Designing a nanobody against a DUF3173 protein

The target is a DUF3173 domain-containing protein from Flavobacteriales, and the sequence used may be a single domain of it. Its site combines an N-terminal loop, several helices and a loop in mid-chain.

Target sequence: MKKTNTYEPIDREIVKQMSIDIQAYLVENNLERVKTKDLMPFLIEKGYFPHDRKKGYPLRQILNDLERSEELSLLPQASPEKLEVEREKDKSKKISTYWYFNPVK

Starting nanobody (VHH): EVQLVESGGGLVQPGGSLRLSCAASDYTLSIYRMGWYRQAPGKGREFVAAISLNGRTIYADSVKGRFTISRDNSKNTVYLQMNSLRAEDTAVYYCAAVNGSSFFTRYWGQGTQVTVSS

Co-folded model of the target and the binder:
């Protein structure tokens, strides 16, 4: 019998519900510019994840997947910010992506 | 290794009902998000319903109000109650367990055929 463990894109229906939950959370608590790590306790309480890893990594995986598939509009509260940072080791520069959440409208 | 077994499929007339079951031996489904998916011949697999770690449910628009997903942790089983069945519901139905630590990794069952024929 074939092993059935497969990597699959995130279900769009789940992302849509996550957006609704995040929107309500941000509005009810008057929050803006919230980082992925700071949303994780709320998302765990809502049953999306059993626990956090690497300060918001599970949510960043979703965001990266949505960005790659050009489906970020499903989670409109999230905005990427691209920042040039200098590496201390060799003084080279790289672009890092940081995610922030704001209520829509 | 996770193994999921679906059962309860069959042939039914439009407007009828079926209850699908999805069980696993020797491990606890309560730590997984569970879902039902379906695939009609020649089409891609589509989302039907999911139940979260804390019991919250999500449905595809096409089945909302007609289908109900539930779980019984004492029996290590997830159910899909399908009411008001239509010809368009004809498909192989698959149960899936989504690892709570990885939103994208799924363990799939073998599928059970549901045929709605007038």
């Amino acid at each position: 019998m074939k092993k059935t463990n497969t990597y699959e894109p995130i279900d769009r229906e789940i992302v849509k519900q996550m957006s609704i939950d995040i929107q309500a959370y941000l509005v009810e608590n008057n929050l803006e510019r919230v980082k992925t790590k700071d949303l994780m306790p709320f998302l765990i309480e809502k049953g999306y994840f059993p626990h956090d890893r690497k300060k918001g990594y599970p949510l960043r995986q979703i965001l990266n997947d949505l960005e790659r598939s050009e489906e970020l509009s499903l989670l409109p509260q999230a905005s990427p910010e691209k920042l040039e940072v200098e590496r201390e080791k060799d003084k080279s520069k790289k672009i890092s992506t940081y995610w922030y959440f704001n209520p829509v409208k | 290794e996770v193994q999921l077994v679906e059962s309860g499929g069959g042939l039914v007339q439009p407007g009828g009902s079926l209850r699908l079951s999805c069980a696993a031996s020797d491990y606890t489904l309560s730590i997984y998000r569970m879902g039902w998916y379906r695939q009609a011949p020649g089409k891609g697999r589509e989302f039907v319903a999911a139940i979260s770690l804390n019991g919250r449910t999500i449905y595809a628009d096409s089945v909302k109000g007609r289908f109900t997903i539930s779980r019984d942790n004492s029996k290590n089983t997830v159910y899909l109650q399908m009411n008001s069945l239509r010809a368009e519901d004809t498909a192989v139905y698959y149960c899936a367990a989504v690892n709570g630590s990885s939103f994208f990794t799924r363990y799939w069952g073998q599928g059970t055929q549901v045929t709605v024929s007038s």

Every structure and binding verdict here comes from computation, not from measurement. Residues are numbered sequentially along each chain, without an antibody numbering scheme. All mutations are in the nanobody, and each trial is made from and compared with the working design, the best so far.

1. Problem: What does F104->L in CDR3 do? Solution: It is predicted to impair binding. F104 lies against the target's Y7 to I10, Q61, I62 and D65, with a backbone hydrogen bond to E8. The leucine variant has no reliable pose, so a smaller hydrophobic group seems a poor substitute. F104 stays.

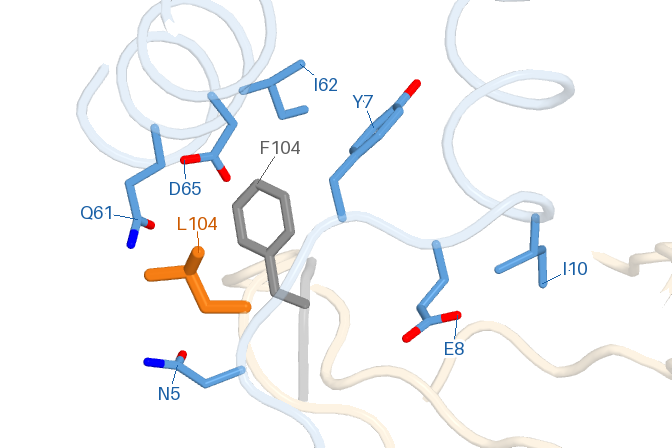
F104->L beside target Y7, I10 and D65, with the old side chain gray, the new one orange and target residues blue. In every panel, a dashed line is a polar contact in that particular model; the description keeps to bonds found in a majority of the models.

2. Problem: How do G100->A and R106->N fare in CDR3? Solution: The variant is less likely to bind, by the model, and cannot be placed with confidence. G100 only grazes target F49 and P50, while R106 forms a salt bridge with target D11. Losing that charge may matter, but the mutations are not separated. Neither is kept.

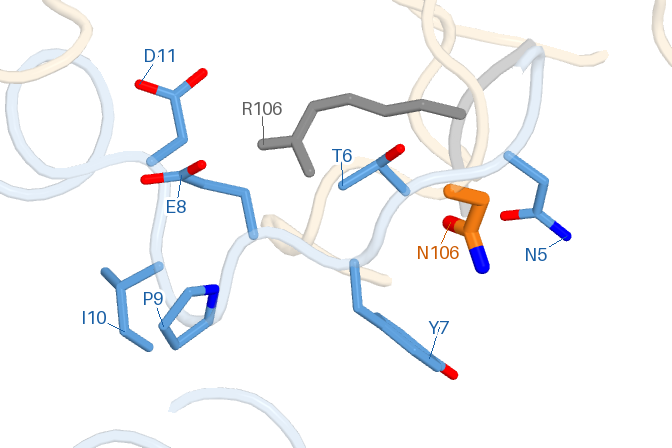
R106->N near target T6, E8 and D11.

3. Problem: What about T105->S with R106->W, also in CDR3? Solution: The pair is predicted to bind worse and is dropped. T105 brushes target N5 and T6. Tryptophan cannot reproduce the arginine's charge pairing with target D11, though with no dependable pose either mutation could be responsible.

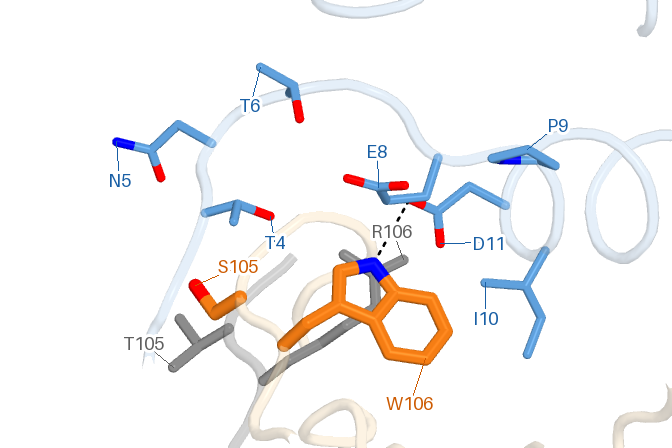
T105->S and R106->W near target N5, T6 and D11.

4. Problem: What follows from L53->I and R56->F in CDR2? Solution: Predicted binding weakens, and both are discarded. L53 rests against target P50, and R56 forms a salt bridge with target D21. Branching differently at 53 or removing the charge at 56 could explain why the model finds no firm placement.

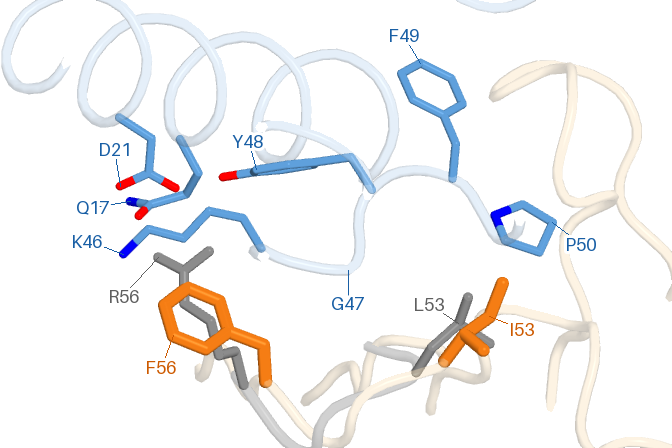
L53->I and R56->F near target D21, K46 and P50.

5. Problem: How does F103->K change things in CDR3? Solution: It is predicted to impair binding. F103 nestles among target I10, F49 and I62, a hydrophobic patch where burying a charge is probably costly. The lysine variant's pose is uncertain, and F103 remains.

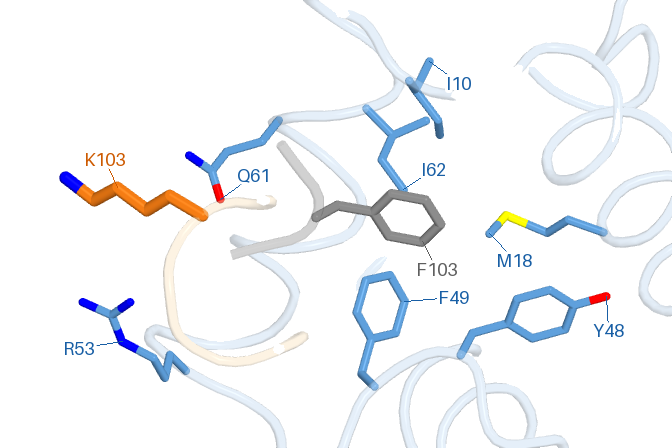
F103->K laid onto the earlier pose, near target I10, F49 and I62.

6. Problem: What does F104->Q in CDR3 do? Solution: It is predicted to improve binding and enters the working design. Glutamine keeps the contact with target Y7 and the backbone bond to E8, but gives up the ring's other contacts. The nanobody's R33 also loses its hydrogen bond to target Y48. These losses do not explain the gain, though a polar group may suit the acidic surroundings.

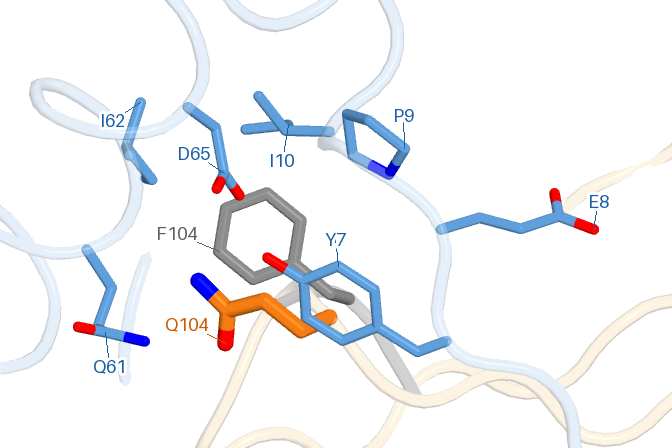
F104->Q near target Y7, E8 and D65.

7. Problem: What happens with R56->D in CDR2? Solution: The model rates it less likely to bind. R56 pairs with target D21 and hydrogen-bonds to the backbone of target K46. Aspartate is shorter and would presumably repel D21. No trustworthy pose emerges, and arginine is retained.

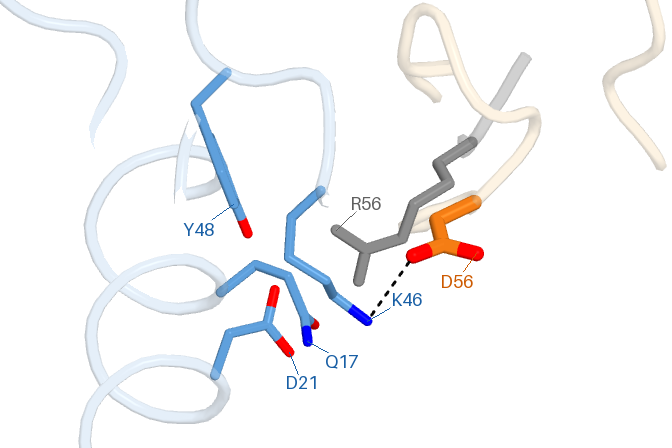
R56->D near target D21, K46 and Y48.

8. Problem: How does S101->L fare in CDR3? Solution: It is predicted to bind far worse and is set aside. Serine here makes only glancing contact with target P50, H51 and P58. The leucine variant has no settled pose, and the contacts do not explain so large a drop.

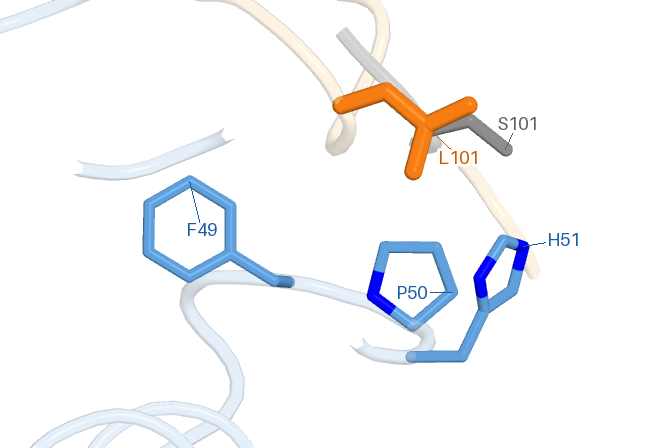
S101->L near target F49, P50 and H51.

9. Problem: What do Y27->H and R33->G do in CDR1? Solution: They are predicted to impair binding severely, and neither is adopted. Y27 has no lasting contact with the target, whereas R33 leans against target I14. Stripping away that side chain is the likelier cause, but the pairing and an unreliable pose leave this open.

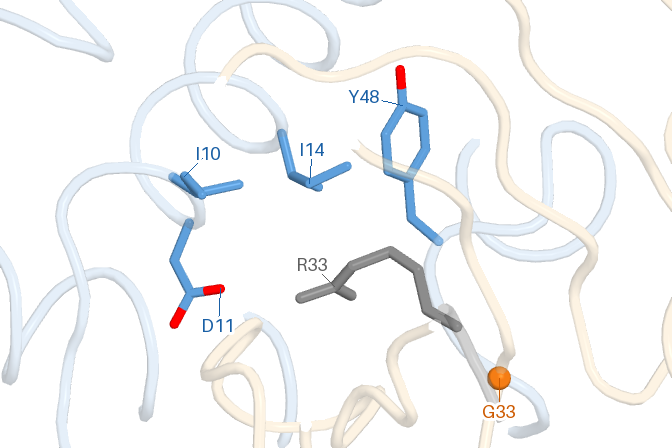
R33->G near target D11, I14 and Y48.

10. Problem: What about R33->V in CDR1 with G100->S in CDR3? Solution: This variant is much less likely to bind, by the model, and is dropped without a credible pose. G100 skims target Y48 to P50. Valine may be too short to replace R33 against target I14, although the serine could also contribute.

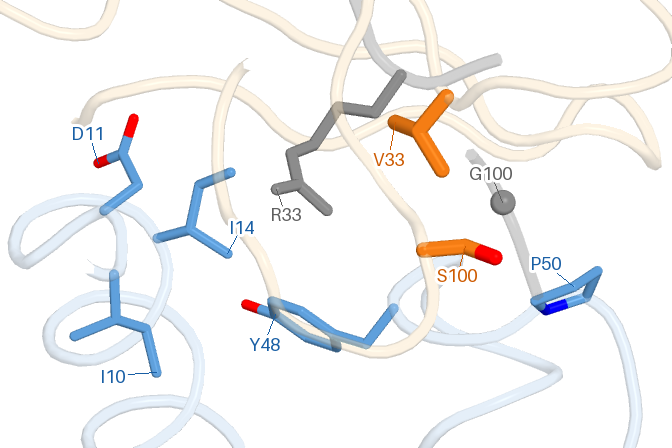
R33->V and G100->S near target I14, Y48 and P50.

11. Problem: How do L53->R in CDR2 and R106->T in CDR3 fare? Solution: Predicted binding falls sharply, so the working design stands. L53 touches target F49 and P50, and R106 now forms salt bridges with target E8 and D11. The pair adds charge beside a hydrophobic surface and removes it beside an acidic one; either might explain the undetermined pose.

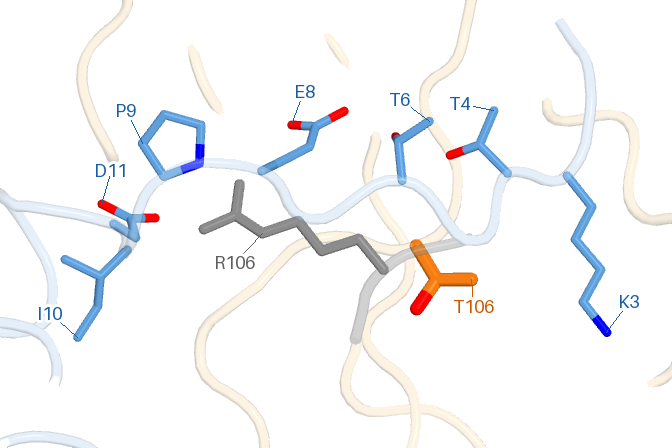
R106->T near target T6, E8 and D11.

12. Problem: What does F103->N do in CDR3? Solution: It is predicted to bind worse, and F103 stays. Asparagine is small and polar, an unlikely match for target I10, F49 and I62, and the variant docks with little certainty. As with lysine, this suggests that the patch prefers a large hydrophobic group.

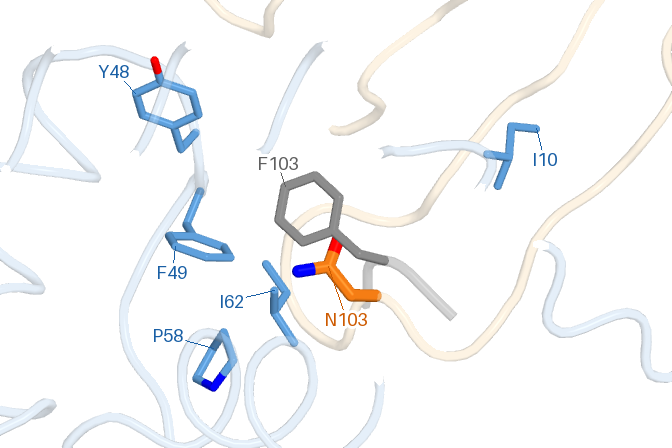
F103->N near target I10, F49 and I62.

13. Problem: What comes of Y107->G in CDR3? Solution: It is predicted to impair binding and is not kept. Y107 lies against target N5. Glycine removes the ring and may loosen the nanobody's loop, but there is no reliable pose to distinguish these effects.

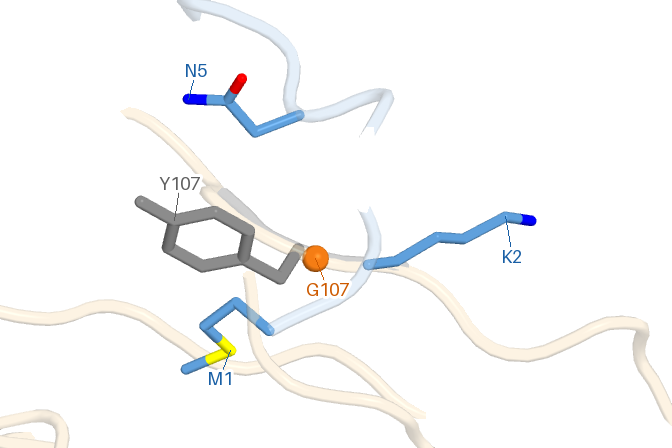
Y107->G laid onto the earlier pose, near target M1, K2 and N5.

14. Problem: How do L53->V in CDR2 and S101->A in CDR3 perform? Solution: The model finds binding far less likely, and both are discarded. L53 meets target F49 and P50, while S101 lightly touches P50, H51 and P58. Both replacements are smaller and may cover this surface less well, though the pose is too doubtful to tell.

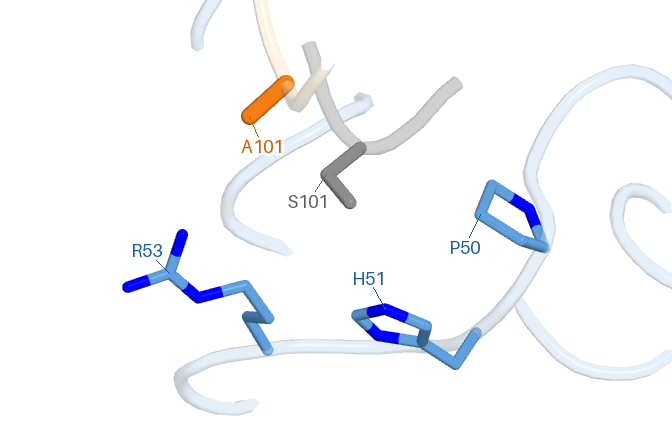
S101->A laid onto the earlier pose, near target P50, H51 and R53.

15. Problem: What do S101->W and Q104->R do in CDR3? Solution: Together they are predicted to improve binding greatly, and both join the working design. Tryptophan spreads over target P50, H51, R53 and P58, where serine made little contact. Its flat ring may suit the prolines and histidine in a way leucine does not. Arginine trades the contact with target Y7 for contacts with E8 and I10 and a salt bridge to D65. The pose shifts: the nanobody's F103 gains a backbone bond to target D11, its V98 reaches I14, and its R56 nears the like-charged K46, while its F47, L53 and I58 each lose some contact. Neither mutation can be credited alone.

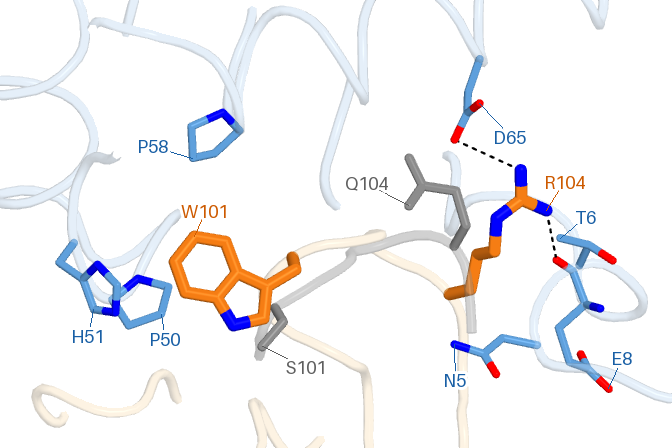
S101->W and Q104->R, with the old binder laid onto the new pose, near target E8, P50, H51 and D65.

16. Problem: What about N54->Q in CDR2 with N99->Q in CDR3? Solution: The pair is predicted to bind much worse and is dropped. N54 hydrogen-bonds to the backbone of target E45, while N99 makes no consistent target contact. A longer amide could upset that bond or the shape of CDR3, but no firm pose is available to check.

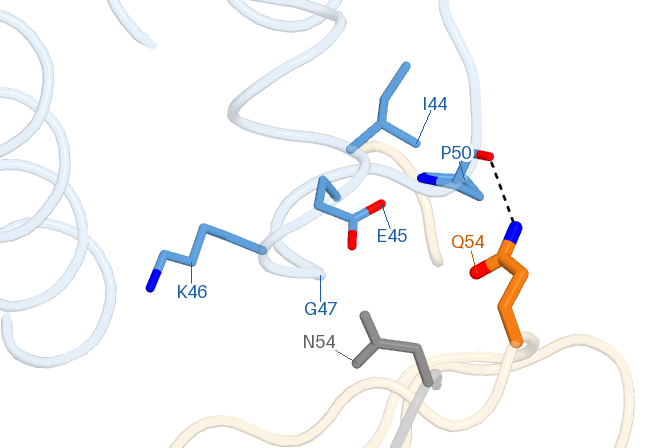
N54->Q near target E45, K46 and G47.

17. Problem: How does T105->E fare in CDR3? Solution: It is predicted to impair binding greatly, and T105 remains. Threonine just brushes target E8, and glutamate finds no stable partner, perhaps because the two acids repel. The pose moves: the nanobody's L53 and N54 gain contacts, but its W101 leaves target P58 and its R104 approaches the like-charged target R68.

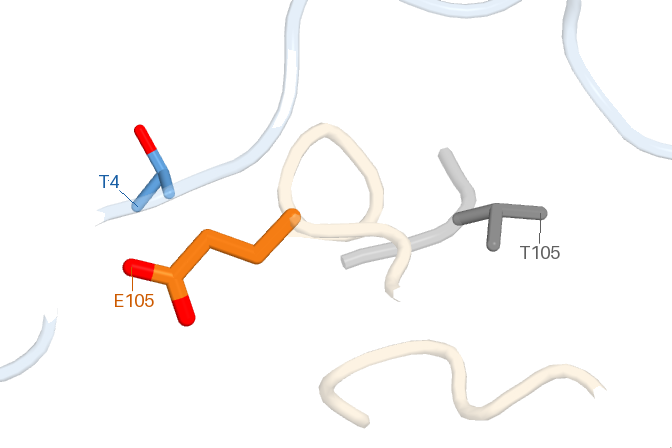
T105->E, with the old binder laid onto the new pose, near target T4.

18. Problem: What does G100->V do in CDR3? Solution: The variant is more likely to bind, by the model, and becomes the working design. Valine settles against target P50, which glycine only skimmed, plausibly filling a hydrophobic gap. The nanobody's R33 regains its bond to the backbone of target Y48 and its W101 reaches F49, though its V98 leaves I14. The earlier alanine and serine came with other mutations, so they say little about this position.

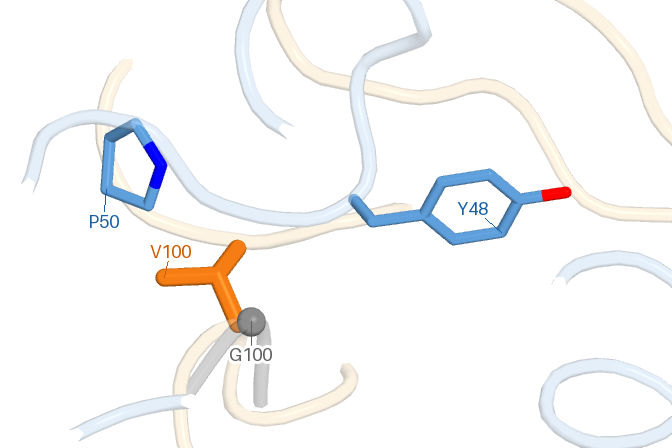
G100->V near target Y48 and P50.

19. Problem: What happens with R56->L in CDR2? Solution: It is predicted to bind worse, so R56 stays. Leucine still touches target K46 and ends the like-charge pairing there, but loses the salt bridge to D21 and the hydrogen bonds to Y48 and the K46 backbone. Those polar links appear to outweigh the repulsion.

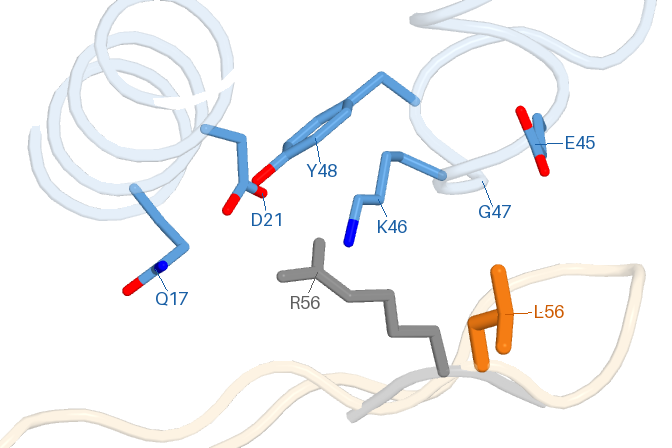
R56->L near target D21, K46 and Y48.

The best design overall comes from trial 18 and differs from the start by G100->V, S101->W and F104->R. It is predicted to bind far better than the starting nanobody, with a confidently modelled interface.

Final sequence: EVQLVESGGGLVQPGGSLRLSCAASDYTLSIYRMGWYRQAPGKGREFVAAISLNGRTIYADSVKGRFTISRDNSKNTVYLQMNSLRAEDTAVYYCAAVNVWSFRTRYWGQGTQVTVSS

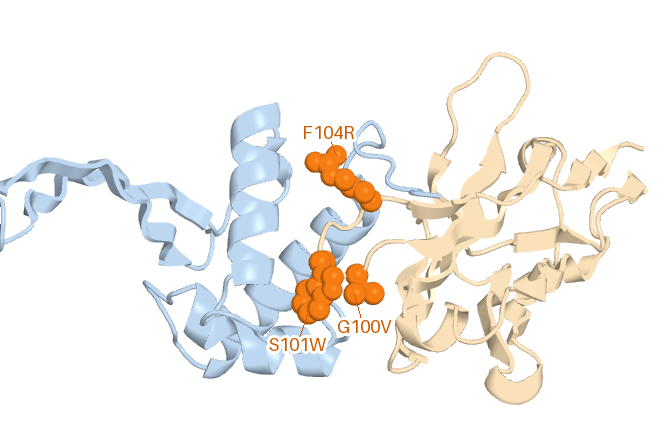
The final complex, with the target pale blue, the binder pale orange and side chains that differ from the start as orange spheres.

For this target, the predictions favor a hydrophobic center in CDR3 with polar contacts around it. Nanobody position 103 wants a large hydrophobic group such as phenylalanine against target I14, M18, Y48, F49 and I62. Position 100 suits valine beside target P50. A broad aromatic at 101, covering target P50, H51 and P58, is favored together with arginine at 104, which pairs with target D65.

Outside CDR3, the predictions favor keeping arginine at 56 for target D21. The nanobody's R33 and N54 bond to the backbone of target G47 and Y48 and of E45, respectively, although both were changed only in pairs. Its framework Y37 and W108 bond to target D11 and E8 but were never varied. R106 and Y107 end up against target K3, so R106's earlier salt bridges appear to depend on the pose.

The predictions argue against lysine or asparagine at nanobody position 103, leucine at 56, 101 or 104, glycine at 107, and acidic side chains at 56 or 105, which sit near the target's own acids.